User: The target is a thermonuclease family protein from Actinomycetes.

Target sequence: MVEVISGDTVVLDVDGVDTTIKIIGIKAPDHESSDDRERCLGKKSAEHLRSALGNNGVEIFFHEGQPRTDKDGNTRAALTAPFGLSDHVGAEQIRAGWATRIKSPPRTPDSIHPEMFMQMTAEDEARARGVGVWDPQQCR

Starting minibinder: MNFEEIRQHLIKLVRKFLEAKGAYELAEKTVRQLQNAQNYPELFHVMMNLLDSPPAKKVMSKKEREKMEDKVLQIMFGDPDALN

The predicted pose of the binder on its target:
Amino acid sequence: MVEVISGDTVVLDVDGVDTTIKIIGIKAPDHESSDDRERCLGKKSAEHLRSALGNNGVEIFFHEGQPRTDKDGNTRAALTAPFGLSDHVGAEQIRAGWATRIKSPPRTPDSIHPEMFMQMTAEDEARARGVGVWDPQQCR
Amino acid sequence: MNFEEIRQHLIKLVRKFLEAKGAYELAEKTVRQLQNAQNYPELFHVMMNLLDSPPAKKVMSKKEREKMEDKVLQIMFGDPDALN
């Protein structure tokens, strides 16, 4: 069962337990922000993730050798949508302009992880196309 | 930063660390490899291969190579505001 909490956070049934998963390496705008523009962007980001996941099964993957929690105690995992959506849901959120890469001090799981290179490329593409959070007219 | 900006920062880092040790041929070779890199994994691998290479170990201590590695990680994955 998938429930989308935000553009970077879902609740999944993992071995019979509802588990909150933050997608590794990405950060969505805060859909509960006091800033009107950020709140609007955050809601659109969450809707984009819901649409990308649909009603299909969603799988998580914990990369070998990576801590399963970030410095703030959040469970971090890669998210895949195996039935024709994407093997790399986090990179696709970034490519569509609805999340950005987490930038942290060196050697932390928030910024150094197996999906980091594709996320860097996705962010370059989103920024160059001026979509989502990179569009100054969005949520205006 | 985008890919080209990151490439240029890595080139400056290579020149800073290796030319300070008089390792001009190693610096030039590494710069050419960075200039030929076509994606982020290749940029990263050029730098990691340099730091693990016998010529780099000959001119830089382990502590100096670790410091250079931390700067590579900061350039590629860190907060752009913290690069300088």

Advisor: All structures and binding outcomes here are predictions from modelling, not measurements.

User: What do Y40F, P41E and H45Q do to the binder?

Advisor: Computed binding goes up, and this candidate becomes the working design. Without its hydroxyl, F40 in binder helix 3 loses the hydrogen bond to target D124, but still touches M120 and D124 and trades F117 for T121. E41 meets target F117 as the proline did, while position 45 makes no lasting contact.

Elsewhere, binder F44, M48 and E69 settle against target P109, E69 and D70 lose their salt bridges to target R107, and Q74 leaves target P106. The new packing may outweigh those losses, though no single substitution can be credited.

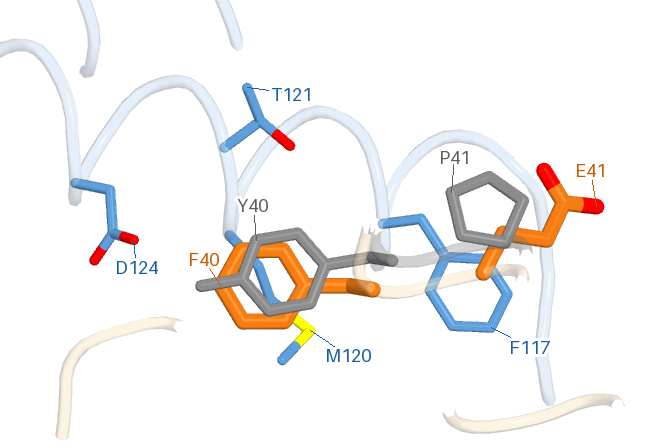
Y40F and P41E are shown with old side chains in gray, new ones in orange, and target F117, M120, T121 and D124 in blue. Throughout, dashed lines are the polar contacts of just the one model drawn; the description keeps to bonds found in a majority of the models.

User: What about L73E and Q74I in helix 5?

Advisor: Predicted binding is much weaker. L73 rests on target P106 and T108, whereas E73 meets I112. Position 74 goes from grazing target P105 to lying against P106, and the packing around target P109 disappears. A carboxylate probably suits this proline-rich loop poorly.

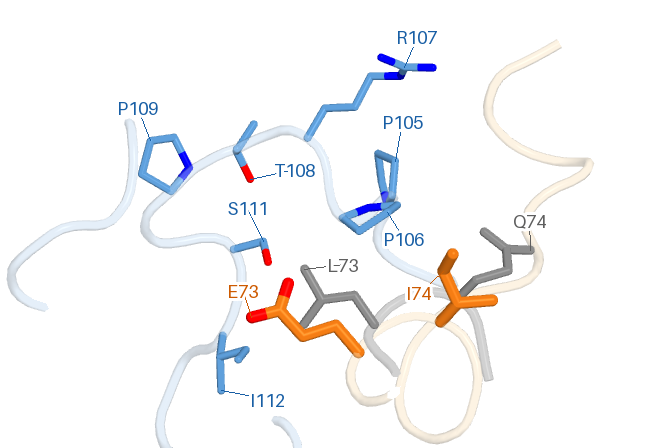
L73E and Q74I appear beside target P105, P106, T108 and I112.

User: And M76W with G78Q?

Advisor: Computed binding drops sharply, with no reliable placement of the binder. M76 in helix 5 normally touches target M120, and loop residue G78 skims target K103 and P105. Both replacements are larger, so crowding is a plausible cause.

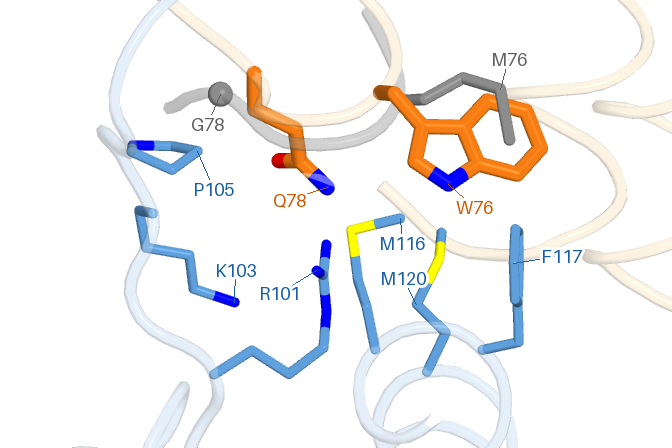
M76W and G78Q are drawn with target K103, P105, M116 and M120.

User: How does a candidate with N2H, F40A and L73A fare?

Advisor: The predicted effect is strongly negative, and the bound arrangement is uncertain. Binder N2 only brushes target D124 and R127, but F40 covers M120, T121 and D124, and L73 covers P106 and T108. The alanines probably strip useful hydrophobic surface from both patches.

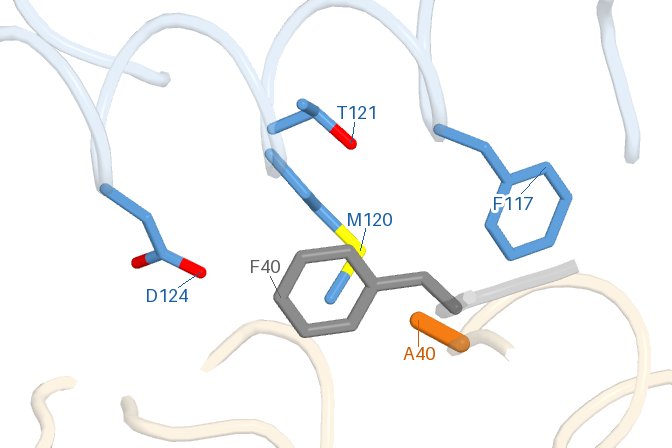
F40A is shown against target F117, M120, T121 and D124.

User: What happens with E69Q and D81A?

Advisor: Predicted binding is stronger, and both join the working design. Q69 in helix 5 lies against target P109 just as E69 did, and loop position 81 has no lasting contact either way. Each substitution removes a negative charge, which may help, but the contacts do not explain the gain.

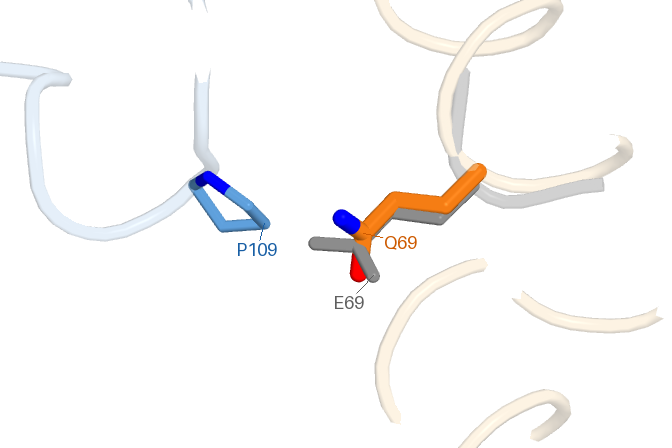
E69Q appears next to target P109.

User: What about F3W and Q74R?

Advisor: Computed binding falls steeply, leaving no trustworthy model of the complex. In the working design, F3 in helix 1 hydrogen bonds to target D124 through its backbone, and Q74 grazes target P105. A larger ring might displace that backbone, or arginine might be repelled by the target loop carrying K103 and R107.

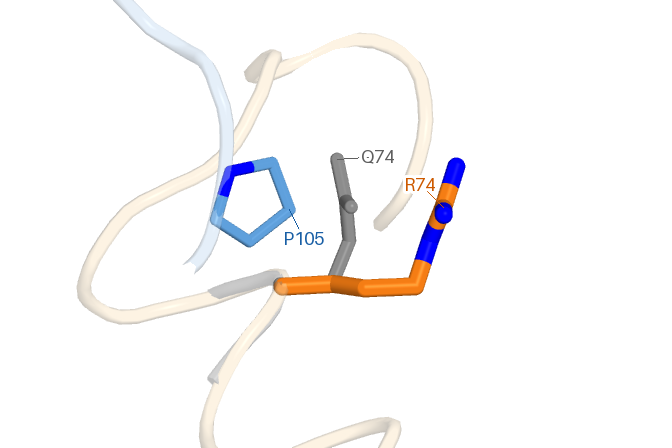
Q74R is shown near target P105, with the variant laid onto the earlier design's pose.

User: Suppose the substitutions are F40W and M76V.

Advisor: Predicted binding is far weaker, and the binder's position is unresolved. Binder F40 and M76 both touch target M120. Enlarging one while swapping the other for a short, branched side chain may spoil their shared fit.

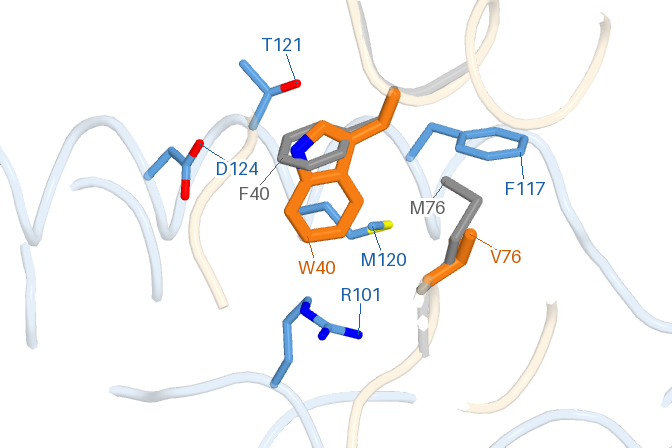
F40W and M76V, overlaid on the earlier design's pose, are drawn with target F117, M120, T121 and D124.

User: How about E41P, Q69E and Q74N?

Advisor: The predicted effect is large and negative. The old side chains meet target F117, P109 and, faintly, P105, respectively; the new ones cannot be placed reliably. P41 and E69 both occur in the starting binder, so the trouble may lie in their new context or in N74, a poorer helix former than glutamine.

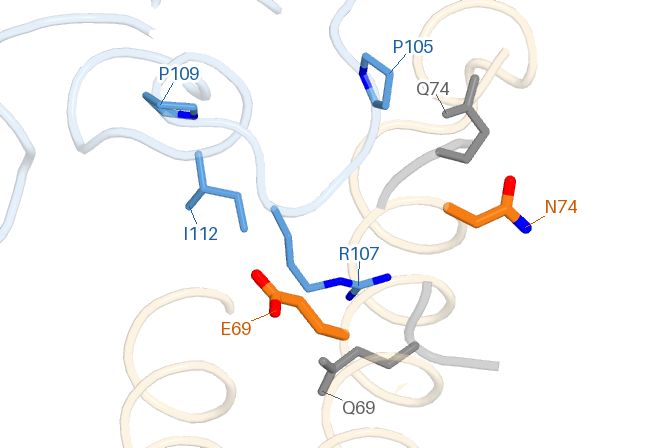
Q69E and Q74N appear with target P105, R107, P109 and I112.

User: What do F40Y, P54E and M60L give?

Advisor: Computed binding is about the same, so the working design keeps F40. Tyrosine regains target F117 and the hydrogen bond to D124, while binder positions 54 and 60 stay off the interface. An added hydrogen bond need not pay, perhaps because its partners must give up water to form it.

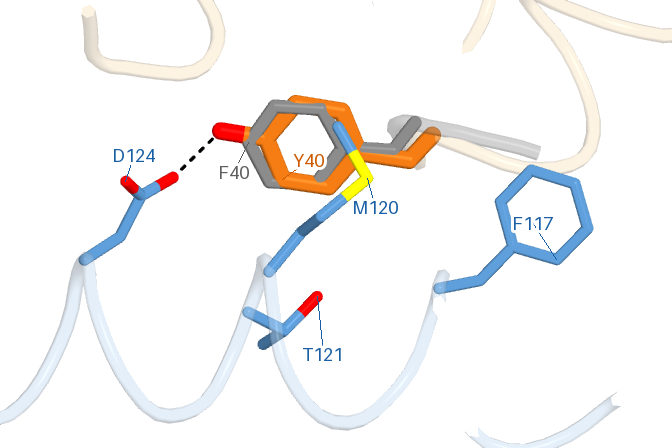
F40Y is drawn beside target F117, M120, T121 and D124.

User: And F40Y paired with N39S?

Advisor: The predicted effect is neutral, and neither is kept. Y40 again adds target F117 and the D124 hydrogen bond, and loop position 39 has no lasting contact before or after. Phenylalanine and tyrosine look roughly interchangeable here.

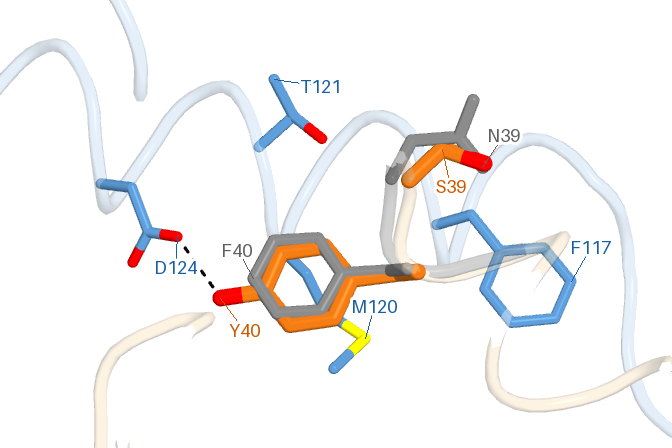
F40Y and N39S are shown with target F117, M120, T121 and D124.

User: What about E41D, Q74T and D79N?

Advisor: Computed binding goes down a long way, and no dependable pose emerges. Binder E41 leans on target F117, while Q74 and D79 only skim target P105 and K103. The substitutions look mild, but aspartate and threonine are shorter and less favorable in helices than the residues they replace, which may matter.

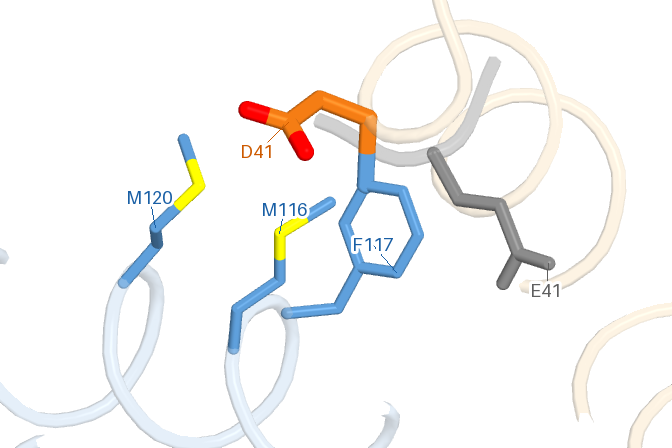
E41D appears near target M116, F117 and M120.

User: How do P54E and K58A in helix 4 fare?

Advisor: Predicted binding is essentially unchanged, and the working design stays. Neither position engages the target in either form, which probably explains why the shift in charge is tolerated.

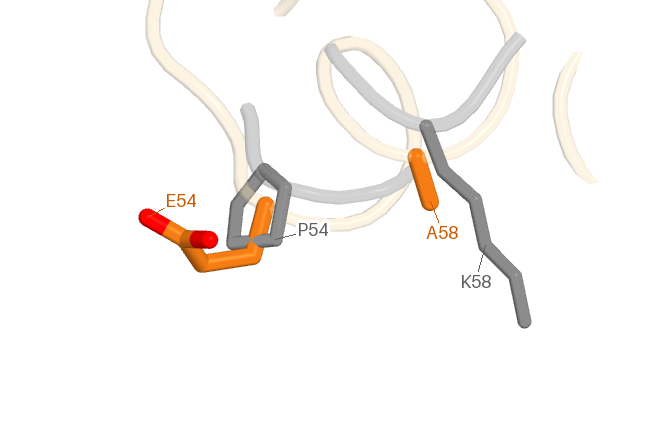
P54E and K58A are shown with no target residue close enough to draw.

User: What happens with F44Y, F77L and D79Y?

Advisor: This candidate has much weaker predicted binding and an uncertain pose. Binder F44 sits against target P109, I112 and F117, and F77 spans P105, P106, I112, M116, F117 and M120. Adding a hydroxyl at 44 and removing the ring at 77 could each disturb this nonpolar patch. D79 only grazes target K103, though a bulky tyrosine there may contribute.

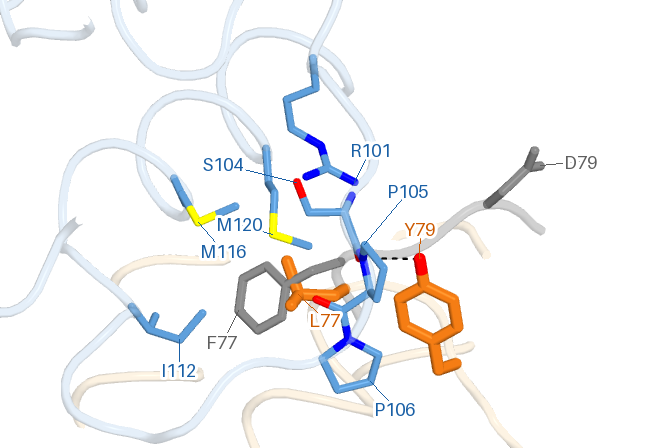
F77L and D79Y are drawn with target P105, P106, I112, M116 and M120.

User: And F3Y, F44Y and Q69D?

Advisor: The predicted effect is heavily negative. Y3 loses the backbone hydrogen bond to target D124. Y44 keeps target F117 but loses P109 and I112, and D69 leaves P109 for a salt bridge with target R107. Binder M48, L73 and F77 also lose target P109, T108 and P105, respectively. The salt bridge apparently cannot make up for so much lost contact.

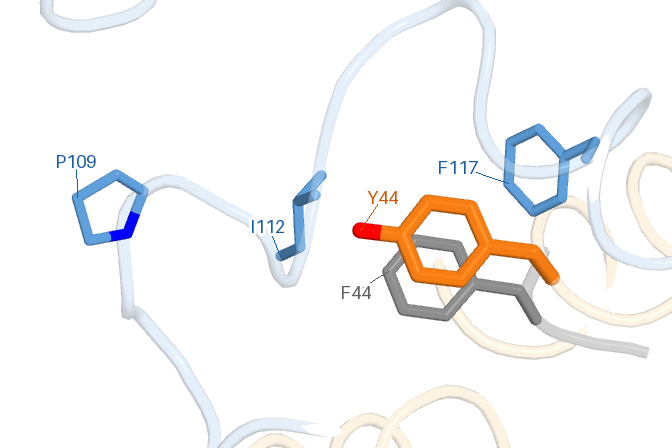
F44Y appears beside target P109, I112 and F117.

User: What do F17R, F40Y and Q74L do?

Advisor: Computed binding goes up, and all three enter the working design. Y40 recovers target F117 and the D124 hydrogen bond, L74 grazes target P105 as glutamine did, and position 17 in helix 1 stays off the interface. The backbone of binder F77 gains a hydrogen bond to target R101.

Since earlier candidates with F40Y are neutral, the gain probably involves R17, L74 or the combination. Leucine may steady helix 5, but nothing isolates that effect.

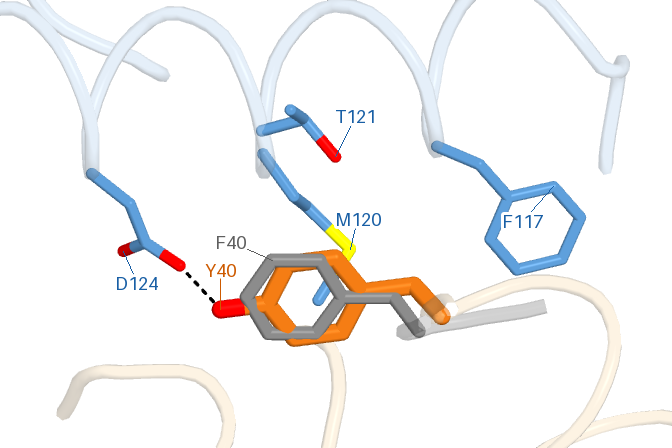
F40Y is shown facing target F117, M120, T121 and D124.

User: What about F44W, F77I and G78M?

Advisor: Predicted binding weakens greatly. W44 holds target I112 and F117 but loses P109. I77 keeps the backbone bond to target R101, yet its packing shrinks to M116 alone. Binder M48 and Q69 also leave target P109, and L73 trades target T108 for I112.

There are gains: M78 lies against target S104 and P105, L74 reaches target P106, and binder D70 forms a salt bridge with target R107. These seem a poor exchange for the fit of the phenylalanines.

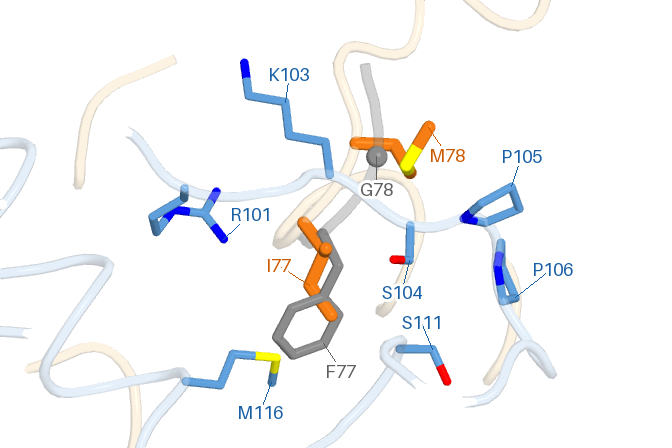
F77I and G78M are drawn with target R101, S104, P105 and M116.

User: How does a candidate with E41Y, L73K and D79Y do?

Advisor: Computed binding plunges, and the new contacts cannot be assigned. Beforehand, E41 touches target F117, L73 touches P106 and T108, and D79 skims K103. Candidates with glutamate, alanine or lysine at 73 all fare badly, suggesting a need for nonpolar bulk, although each carries other substitutions.

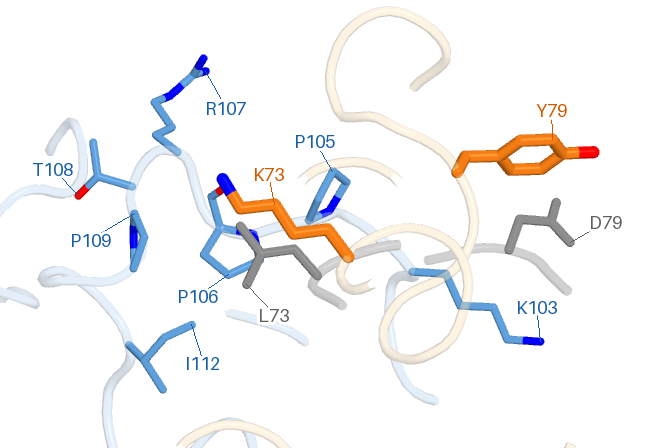
L73K and D79Y appear with target K103, P106, R107 and T108.

User: And E41P, L74D and I75V?

Advisor: The predicted effect is negative. P41 still meets target F117, D74 still grazes P105, and position 75 stays off the interface, but binder Y40 loses target T121. So small a change in contacts explains little; the new residues may support their helices less well.

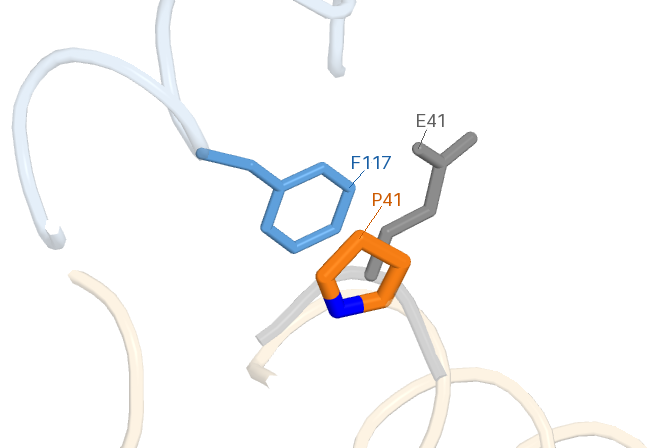
E41P is shown next to target F117.

User: What happens with F3E, F44M and D70L?

Advisor: Predicted binding is far weaker, with no settled placement. In the working design, F3 bonds to target D124 through its backbone, F44 lies against target P109, I112 and F117, and D70 hardly reaches target R107. Flexible methionine may not replace a flat ring, and E3 may be repelled by D124.

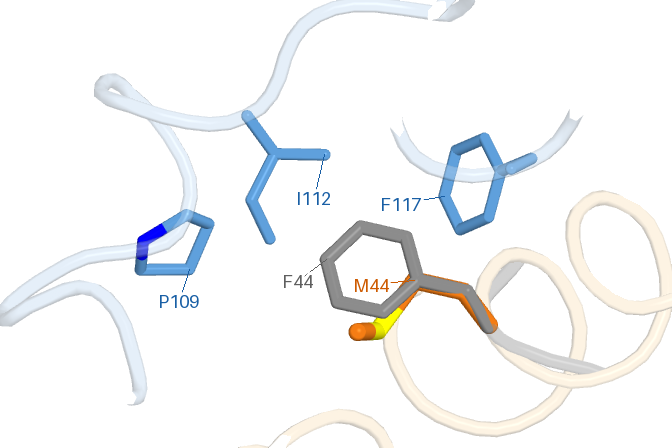
F44M, superimposed on the earlier design's pose, is drawn with target P109, I112 and F117.

User: Which design comes out best overall?

Advisor: It is the working design carrying F17R, P41E, H45Q, E69Q, Q74L and D81A, with position 40 back to tyrosine. Its predicted binding is much stronger than the starting binder's, and its interface is modelled with confidence.

Final sequence: MNFEEIRQHLIKLVRKRLEAKGAYELAEKTVRQLQNAQNYEELFQVMMNLLDSPPAKKVMSKKEREKMQDKVLLIMFGDPAALN

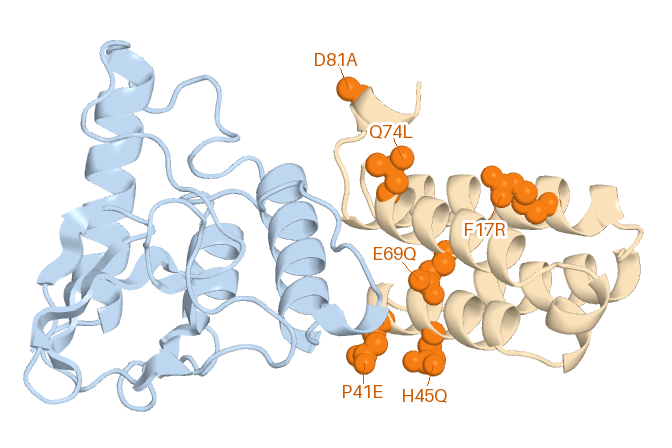
The whole final complex shows the target in pale blue and the binder in pale orange, with side chains that differ from the start as orange spheres.

User: What does this target want from a binder?

Advisor: The predictions favor close nonpolar packing from binder helices 3 and 5 across the target's P105 to I112 stretch and the helix bearing M116, F117 and M120. Phenylalanine is preferred at binder positions 44 and 77, leucine at 73 and methionine at 76. Position 40 takes phenylalanine or tyrosine against target M120, T121 and D124.

Around that center, the favored design places M48 and a neutral Q69 on target P109, E41 on target F117 and P80 on target K103, with L74 at the rim. The backbones of binder F3 and F77 hydrogen bond to target D124 and R101, respectively. Binder positions 39, 54, 58 and 60 appear tolerant.

Because the substitutions come in groups, these preferences are inferences. The predictions disfavor charge or a small side chain at 73, alanine or tryptophan at 40, reshaping 44, 76 or 77, enlarging G78, and giving up packing on target P109 for a salt bridge to R107.